# Designing a nanobody against a bacterial PqqD family protein

The starting design is a 114-residue nanobody that sits against a largely helical face of its target, a bacterial PqqD family protein. All effects described here come from a model that predicts structures, and real binding may differ.

Target sequence: MSDNESGTPRAKWSRSQRFRLTPAGRDAGNSYRQDIVASRAEAGRKSFDEARGAWAARLALEPTDGLYLGELLEAPRTIQEIVAALDGCGPQRSDVRPAIERLVHVRMMELVEPPPAPPAPRWRW

Starting nanobody: QVQLQESGGGLVQAGGSLRLSCAASGSISSIALMGWYRQAPGKQREFVAISDGVLKAIAGSVKGRFTISRDNAKNTVYLQMNSLEPEDTAVYYCNVDLFGPEYWGQGTQVTVSA

In silico complex, binder last:
Amino acid sequence: MSDNESGTPRAKWSRSQRFRLTPAGRDAGNSYRQDIVASRAEAGRKSFDEARGAWAARLALEPTDGLYLGELLEAPRTIQEIVAALDGCGPQRSDVRPAIERLVHVRMMELVEPPPAPPAPRWRW
Amino acid sequence: QVQLQESGGGLVQAGGSLRLSCAASGSISSIALMGWYRQAPGKQREFVAISDGVLKAIAGSVKGRFTISRDNAKNTVYLQMNSLEPEDTAVYYCNVDLFGPEYWGQGTQVTVSA
Repeated sequence: MSDNESGTPRAKWSRSQRFRLTPAGRDAGNSYRQDIVASRAEAGRKSFDEARGAWAARLALEPTDGLYLGELLEAPRTIQEIVAALDGCGPQRSDVRPAIERLVHVRMMELVEPPPAPPAPRWRW
Repeated sequence: QVQLQESGGGLVQAGGSLRLSCAASGSISSIALMGWYRQAPGKQREFVAISDGVLKAIAGSVKGRFTISRDNAKNTVYLQMNSLEPEDTAVYYCNVDLFGPEYWGQGTQVTVSA
């Protein structure tokens, strides 16, 4: 993927940065779950690719976004946790960070504010 | 990578009940679909039931007789089959769908005698 354009830094987030769904992202993730389950029960049912393609087109998302949104339905997660959870599910490891960046950009996901750093130790003095 | 182990099949008289189980080993996404398909001799494999743990879909031909359930702590899906009929005779396959990659069990035979 072309991620080095115009000198914009590609990866600014720490490994501990967690992401959560916005309300729109949660609605989208729940609708993906509903659409896929319903597609399995229809006579002459669509393939998974057709069903997730229709879902994605309706929401102006990518078909694989349902997987990323789904991983955040239960709890906020880091990119590494999302990568691990989706290993073997189709997306390559290198696809995950750009997808999360796009989903944050379109406000389906947002950063979870990290806890305050502990005070620096004063004993050194 | 997911491996599936079905159990609970067997021979039963019409009107009887069976409970199928399928345990998945490995890491499964929180929204994975688990379910059951069946294949009778000389027929194509057909959908029976699927669940993501919250939502369920059940084939019309078995609705009211079959119930799907999950124990997420054990990564196990169940199919309770009541009021069995001879046309329910088939090999029943567990399916786990990670919204692209699919995994299938080896199948368990269910035979319903008149």

Numbering is sequential along each chain, without an antibody scheme. In CDR1, Ser29 hydrogen-bonds to target Glu71 and Ile31 rests on Gly70. In CDR2, Asp52 forms a salt bridge with target Arg33, while Ile50, Leu55 and Ala57 lie along the same helix. CDR3 sets Phe99 among target Tyr32, Ile36, Phe48 and Leu67, with Leu98 and Pro101 against Cys89. Framework residues Tyr37 and Phe47 meet target Arg45 and Ala41.

Each step makes replacements in the nanobody and is compared with the reference, the best design so far.

## S29I/S30D/D97L

Ser29 bonds to target Glu71, Ser30 grazes Gly70, Glu71 and Glu74, and Asp97 has no steady partner. What does S29I/S30D/D97L do? The calculation disfavors it and finds no reliable pose. Losing a hydroxyl and placing an acid near two glutamates may both contribute.

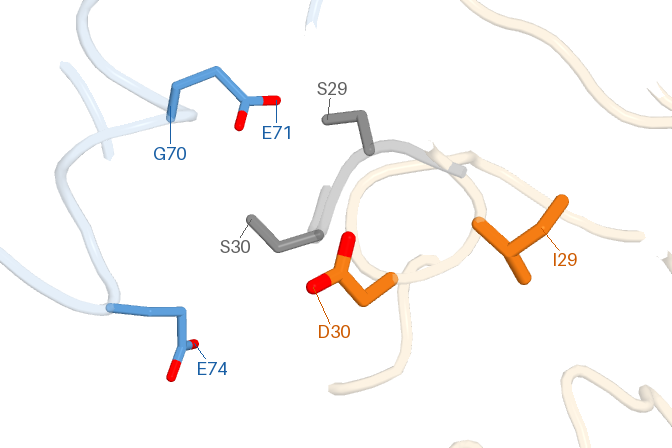
S29I and S30D near target Gly70, Glu71 and Glu74, with old side chains gray, new ones orange and target residues blue. These views use one predicted model apiece and draw its polar contacts as dashes; the description keeps to bonds found in a majority of the models.

## I31Q/L33D/K56F

How does I31Q/L33D/K56F fare, given that Ile31 rests on target Gly70, Leu33 brushes Ile36, Val37 and Arg40, and Lys56 skims Val37? Predicted affinity decreases, and the placement becomes uncertain. Making two hydrophobic CDR1 residues polar could be responsible, though no replacement is isolated.

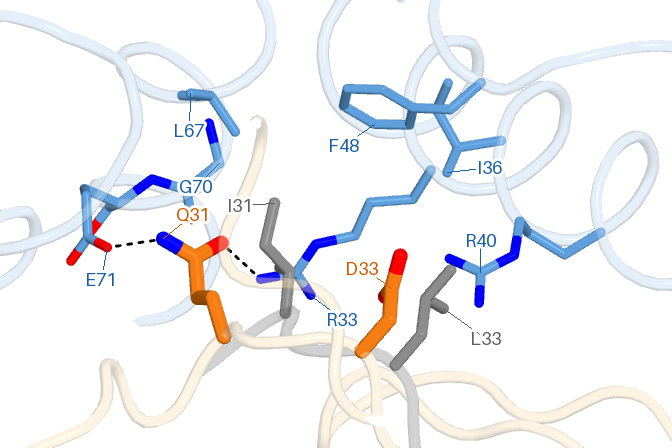
I31Q and L33D with target Arg33, Ile36, Arg40 and Gly70.

## S29G/Y103T

S29G/Y103T removes the hydroxyl that bonds to target Glu71 and shrinks a CDR3 residue with no steady contact. Which way does the prediction move? The effect is positive, and this becomes the reference. Gly29 and Ser27 hydrogen-bond to the backbone of target Ala85, while Ser30 takes over Glu71. A few contacts elsewhere lapse, and Thr103 gains none. Glycine may let CDR1 settle closer, but the two replacements cannot be separated.

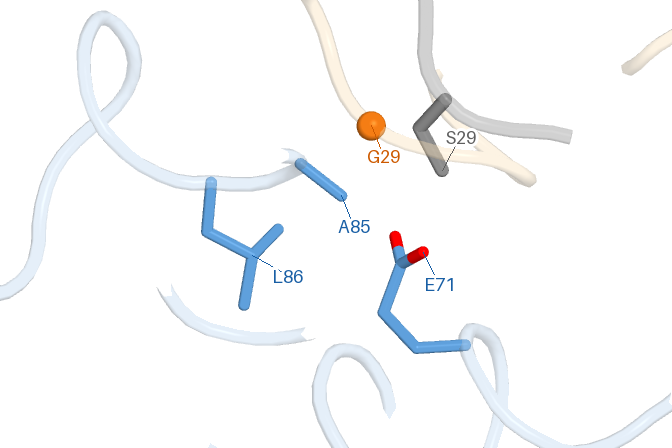
S29G with target Glu71, Ala85 and Leu86.

## G29F/A57M

Gly29 now bonds backbone to backbone with target Ala85, and Ala57 lightly contacts Val37 and Ala41. What follows from enlarging both with G29F/A57M? The variant is a far poorer predicted binder, with no dependable pose. Crowding at either site is plausible.

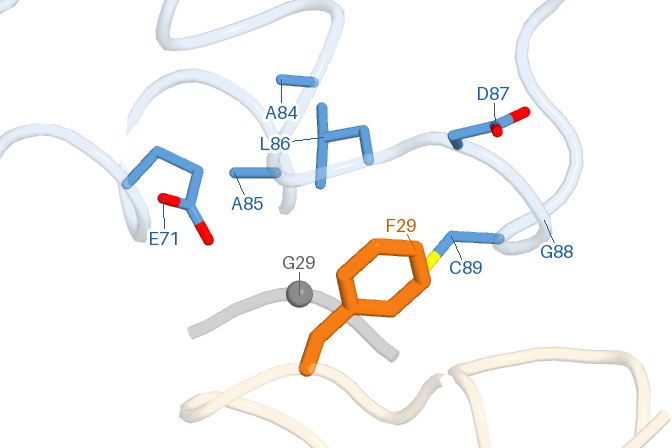
G29F with target Glu71 and the stretch from Ala84 to Cys89.

## S27Q/I28T/G29S

Ser27 and Gly29 bond to target Ala85, and Ile28 grazes Ala85 and Cys89. What happens with S27Q/I28T/G29S? The predicted effect is negative. The pose shifts, both bonds to Ala85 disappear and Ser30 releases Glu71. A new bond from Tyr37 to target Arg45 apparently cannot make up for a loosened CDR1.

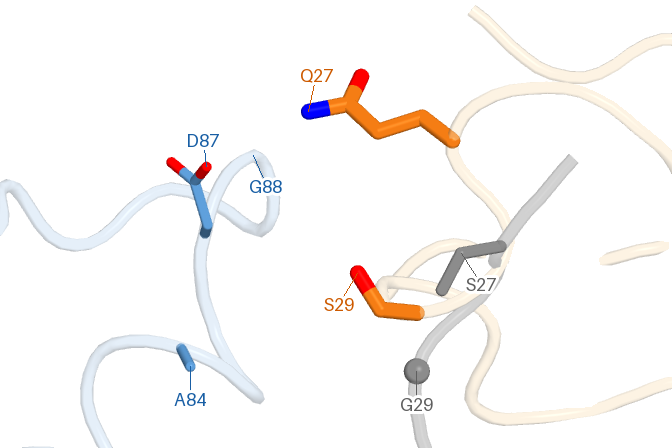
S27Q and G29S with target Ala84, Asp87 and Gly88.

## I31W/L55N/P101H

Ile31 lies against target Tyr32, Arg33 and Gly70, Leu55 covers Arg33, Gln34 and Val37, and Pro101 has no steady contact. How is I31W/L55N/P101H judged? The calculation favors it, making it the reference.

The nanobody shifts, giving up its bonds to Ala85. Trp31 contacts target Arg33, Gly70 and Glu71 and hydrogen-bonds to Glu71, as suits a broad ring with an NH donor. Asn55 keeps Gln34 and Val37, while His101 has no steady partner. Asp52 gains a backbone hydrogen bond with target Arg33, and Tyr37 bonds to Arg45. This step alone cannot apportion the credit.

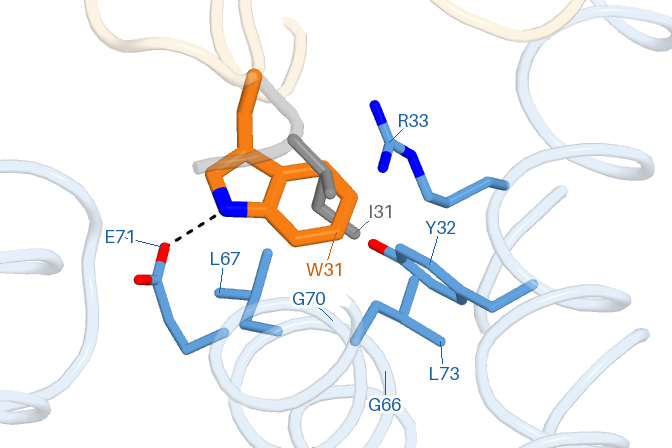
I31W with target Tyr32, Arg33, Gly70 and Glu71.

## N55L

Asn55 sits against target Gln34 and Val37. What if N55L restores the original leucine? Predicted affinity decreases. Leucine adds contact with target Arg33, but Asp52 loses its backbone bond there and Phe99 leaves Phe48. Asparagine therefore appears useful in its own right, perhaps by letting CDR2 seat properly.

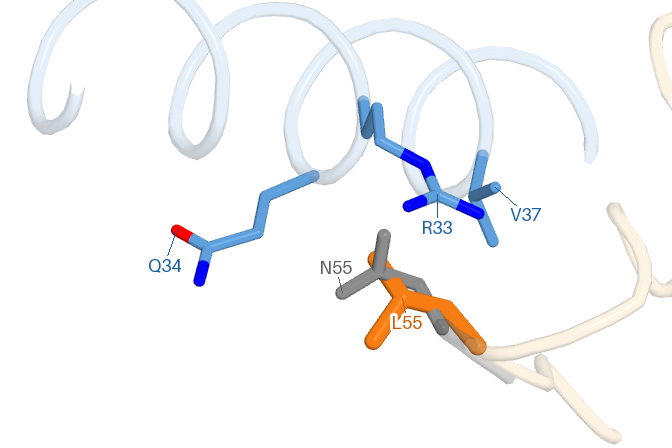
N55L with target Arg33, Gln34 and Val37.

## G29S

In the current pose, Gly29 has no steady target contact. Does G29S make a difference? It gives a better predicted binder and the new reference. Ser29 only brushes target Glu71, and His101 now meets Cys89, which explains little. With the Ala85 bond already gone, glycine's flexibility may no longer be useful.

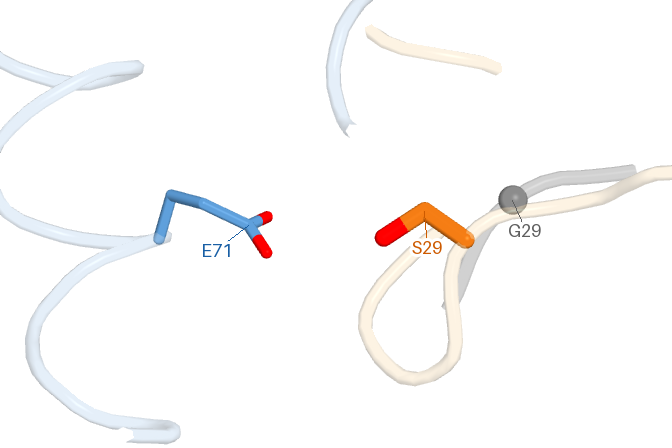
G29S beside target Glu71.

## E102S

Glu102 in CDR3 forms a salt bridge with target Arg45. What is the effect of E102S? The calculation disfavors it. Serine makes no steady contact, and Tyr37 also loses its bond to Arg45, suggesting that the glutamate holds this arginine in place for both.

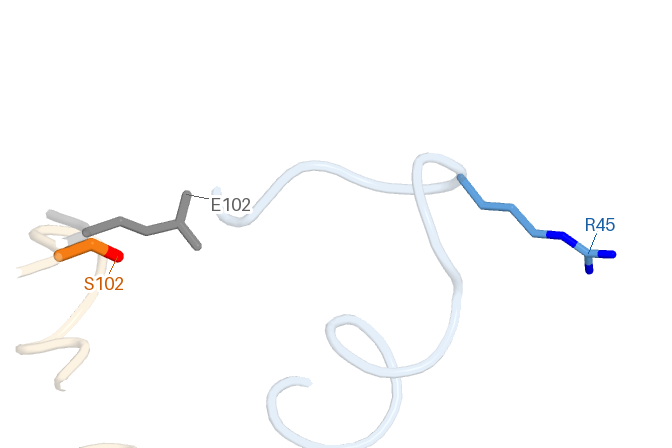
E102S beside target Arg45.

## S29K

Ser29 just reaches the acidic target residue Glu71. How does S29K compare? The predicted effect is negative. Lysine bonds to the backbone of target Ala85 instead of pairing with Glu71, and Phe99 loses Leu86. A nearby opposite charge does not guarantee a salt bridge.

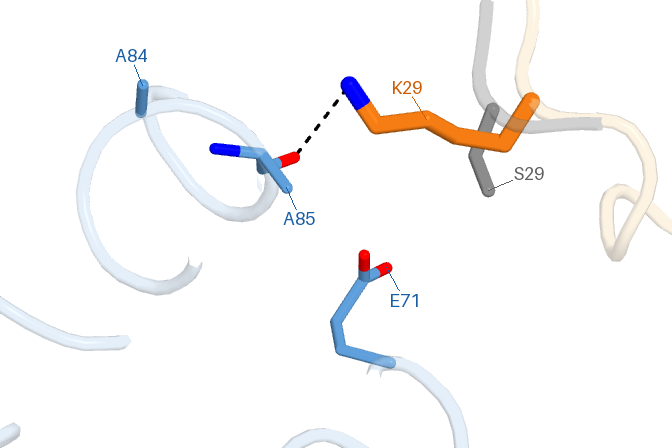
S29K with target Glu71, Ala84 and Ala85.

## S30D/L33Y/L98F

Ser30 hydrogen-bonds to target Glu74, Leu33 nestles against Ile36 and Arg40, and Leu98 skims Cys89. Where does S30D/L33Y/L98F lead? Predicted affinity decreases sharply, and no trustworthy pose emerges. Aspartate could repel Glu74, and the larger rings could crowd the interface.

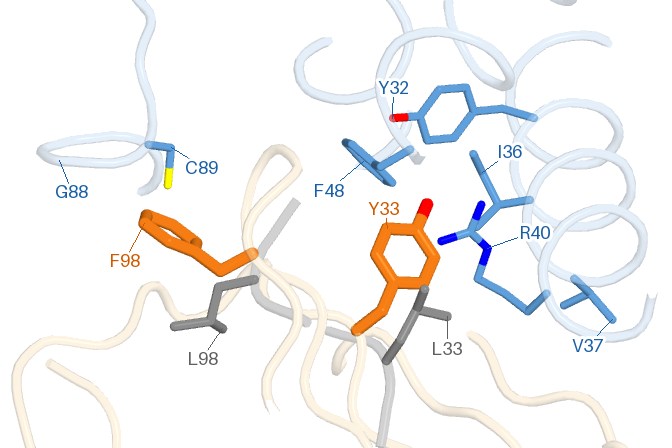
L33Y and L98F with target Ile36, Arg40, Phe48 and Cys89.

## W31F/N55L/L98N

Trp31 now spans target Tyr32, Arg33, Leu67, Gly70, Glu71 and Glu74. Asn55 meets Gln34 and Val37, and Leu98 grazes Cys89. What comes of W31F/N55L/L98N? It is strongly disfavored by the calculation. Phe31 covers less of the target and cannot hydrogen-bond to Glu71, Asn98 has no steady partner, and Asp52 again loses its backbone bond. N55L was unfavorable alone, and the other replacements probably add to the cost.

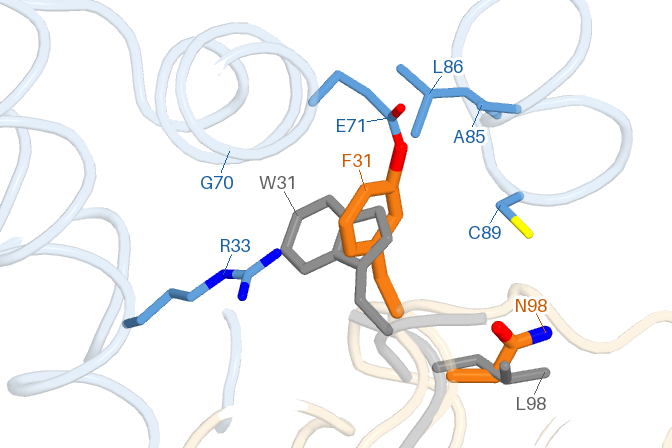
W31F and L98N with target Gly70, Glu71, Leu86 and Cys89.

## W31R/D52K

What about W31R/D52K, which replaces the ring bonded to target Glu71 and the aspartate paired with Arg33? The result is a much poorer predicted binder that the model cannot place with confidence. Both new positive charges would lie near Arg33, so repulsion may compound the loss of the ring.

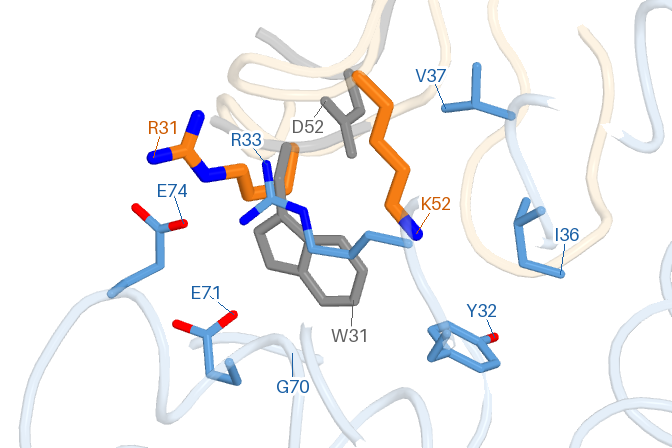
W31R and D52K with target Arg33, Val37, Glu71 and Glu74.

## D52Y

Asp52 holds target Arg33 through a salt bridge and a backbone bond, and touches Val37. How does D52Y perform? The predicted effect is strongly negative. Tyrosine lies against target Tyr32, Arg33, Ile36 and Val37, but both polar links vanish and Trp31 loses Arg33. Wider contact seems a poor substitute for charge pairing here.

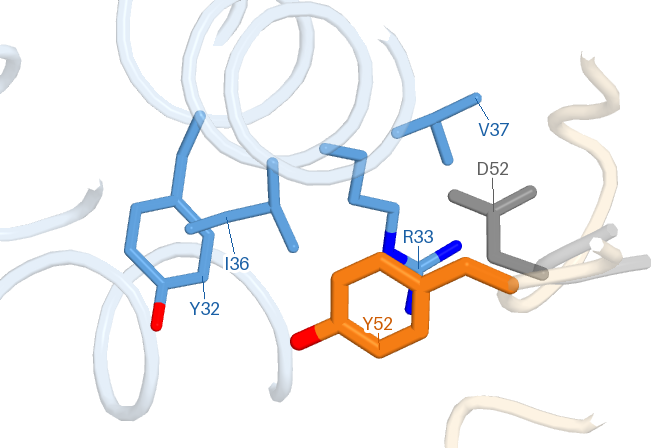
D52Y with target Tyr32, Arg33, Ile36 and Val37.

## A57W

Ala57 makes only glancing contact with target Val37 and Ala41. What does A57W bring? Predicted affinity decreases steeply. The ring rests on Val37, but Asp52 loses that residue and its backbone bond with Arg33, and Asn55 leaves Gln34. The bulk probably pries CDR2 away from the helix.

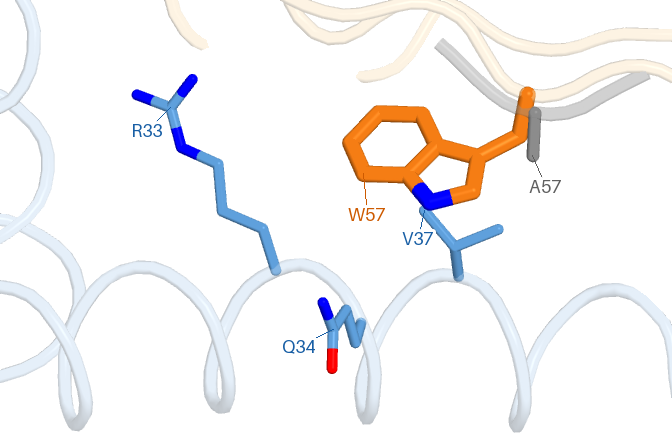
A57W with target Arg33, Gln34 and Val37.

## I50V/F99R/G100A

Ile50 leans on target Arg40, Phe99 sits among Leu67, Leu86 and Cys89, and Gly100 brushes Phe48. How does I50V/F99R/G100A rank? It is a far poorer predicted binder. All three keep their partners, and Arg99 adds a salt bridge with target Glu71. However, Trp31 loses close contact with Gly70 and Glu71, and Tyr37 its bond to Arg45. Arginine may compete with Trp31 while burying charge in a hydrophobic patch, though it is not tested alone.

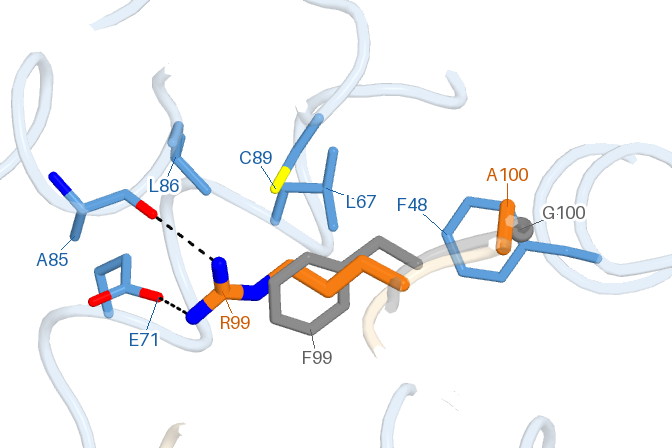
F99R and G100A with target Phe48, Leu67, Glu71 and Leu86.

## D52E

D52E keeps the charge that pairs with target Arg33 and lengthens the side chain by one carbon. Does that matter? The calculation disfavors it. The salt bridge and Val37 contact survive, but the backbone bond goes, as do CDR3 contacts with target Leu86 and Cys89. Length seems to count alongside charge.

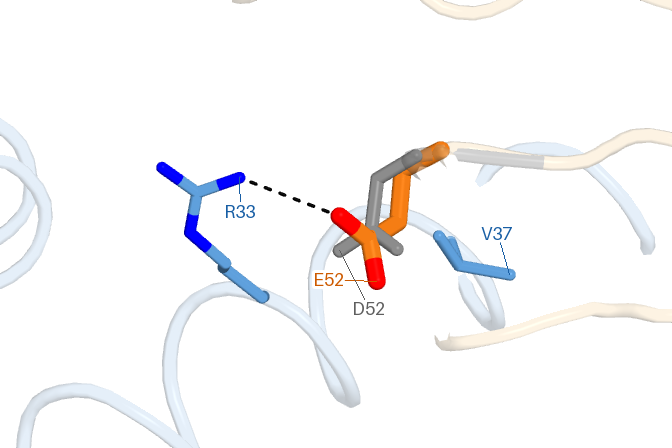
D52E with target Arg33 and Val37.

## The resulting design and what the target wants

The best design carries I31W/L55N/P101H/Y103T, with position 29 back at serine. It is a far better predicted binder than the start, with a moderately confident interface.

Final nanobody: QVQLQESGGGLVQAGGSLRLSCAASGSISSWALMGWYRQAPGKQREFVAISDGVNKAIAGSVKGRFTISRDNAKNTVYLQMNSLEPEDTAVYYCNVDLFGHETWGQGTQVTVSA

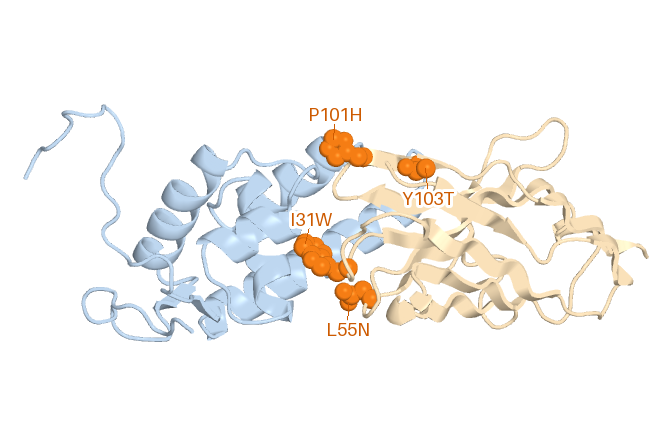
The final complex, with the target pale blue, the nanobody pale orange and side chains that differ from the start as orange spheres.

The predictions favor acidic nanobody residues facing the target's arginines: Asp52 at Arg33, where the short side chain does best, and Glu102 at Arg45, supported by Tyr37. Asp97 also pairs with target Arg40, though it is never varied alone. In CDR2, asparagine is preferred to leucine at 55.

The favored design offers the target's Glu71 and Glu74 neutral donors, Trp31 and Ser30, with a small serine at 29. Hydrophobic Leu33, Phe47 and Ile50 flank target Arg40, and Phe99 covers Leu67, Leu86 and Cys89. Support for these large side chains comes from contacts and combined replacements.

The predictions discourage bulk at 29 and 57, and removing the acid at 52 or 102. Less certainly, they disfavor aspartate at 30 and arginine at 31 or 99. Here a new contact tends not to pay when it displaces those already in place.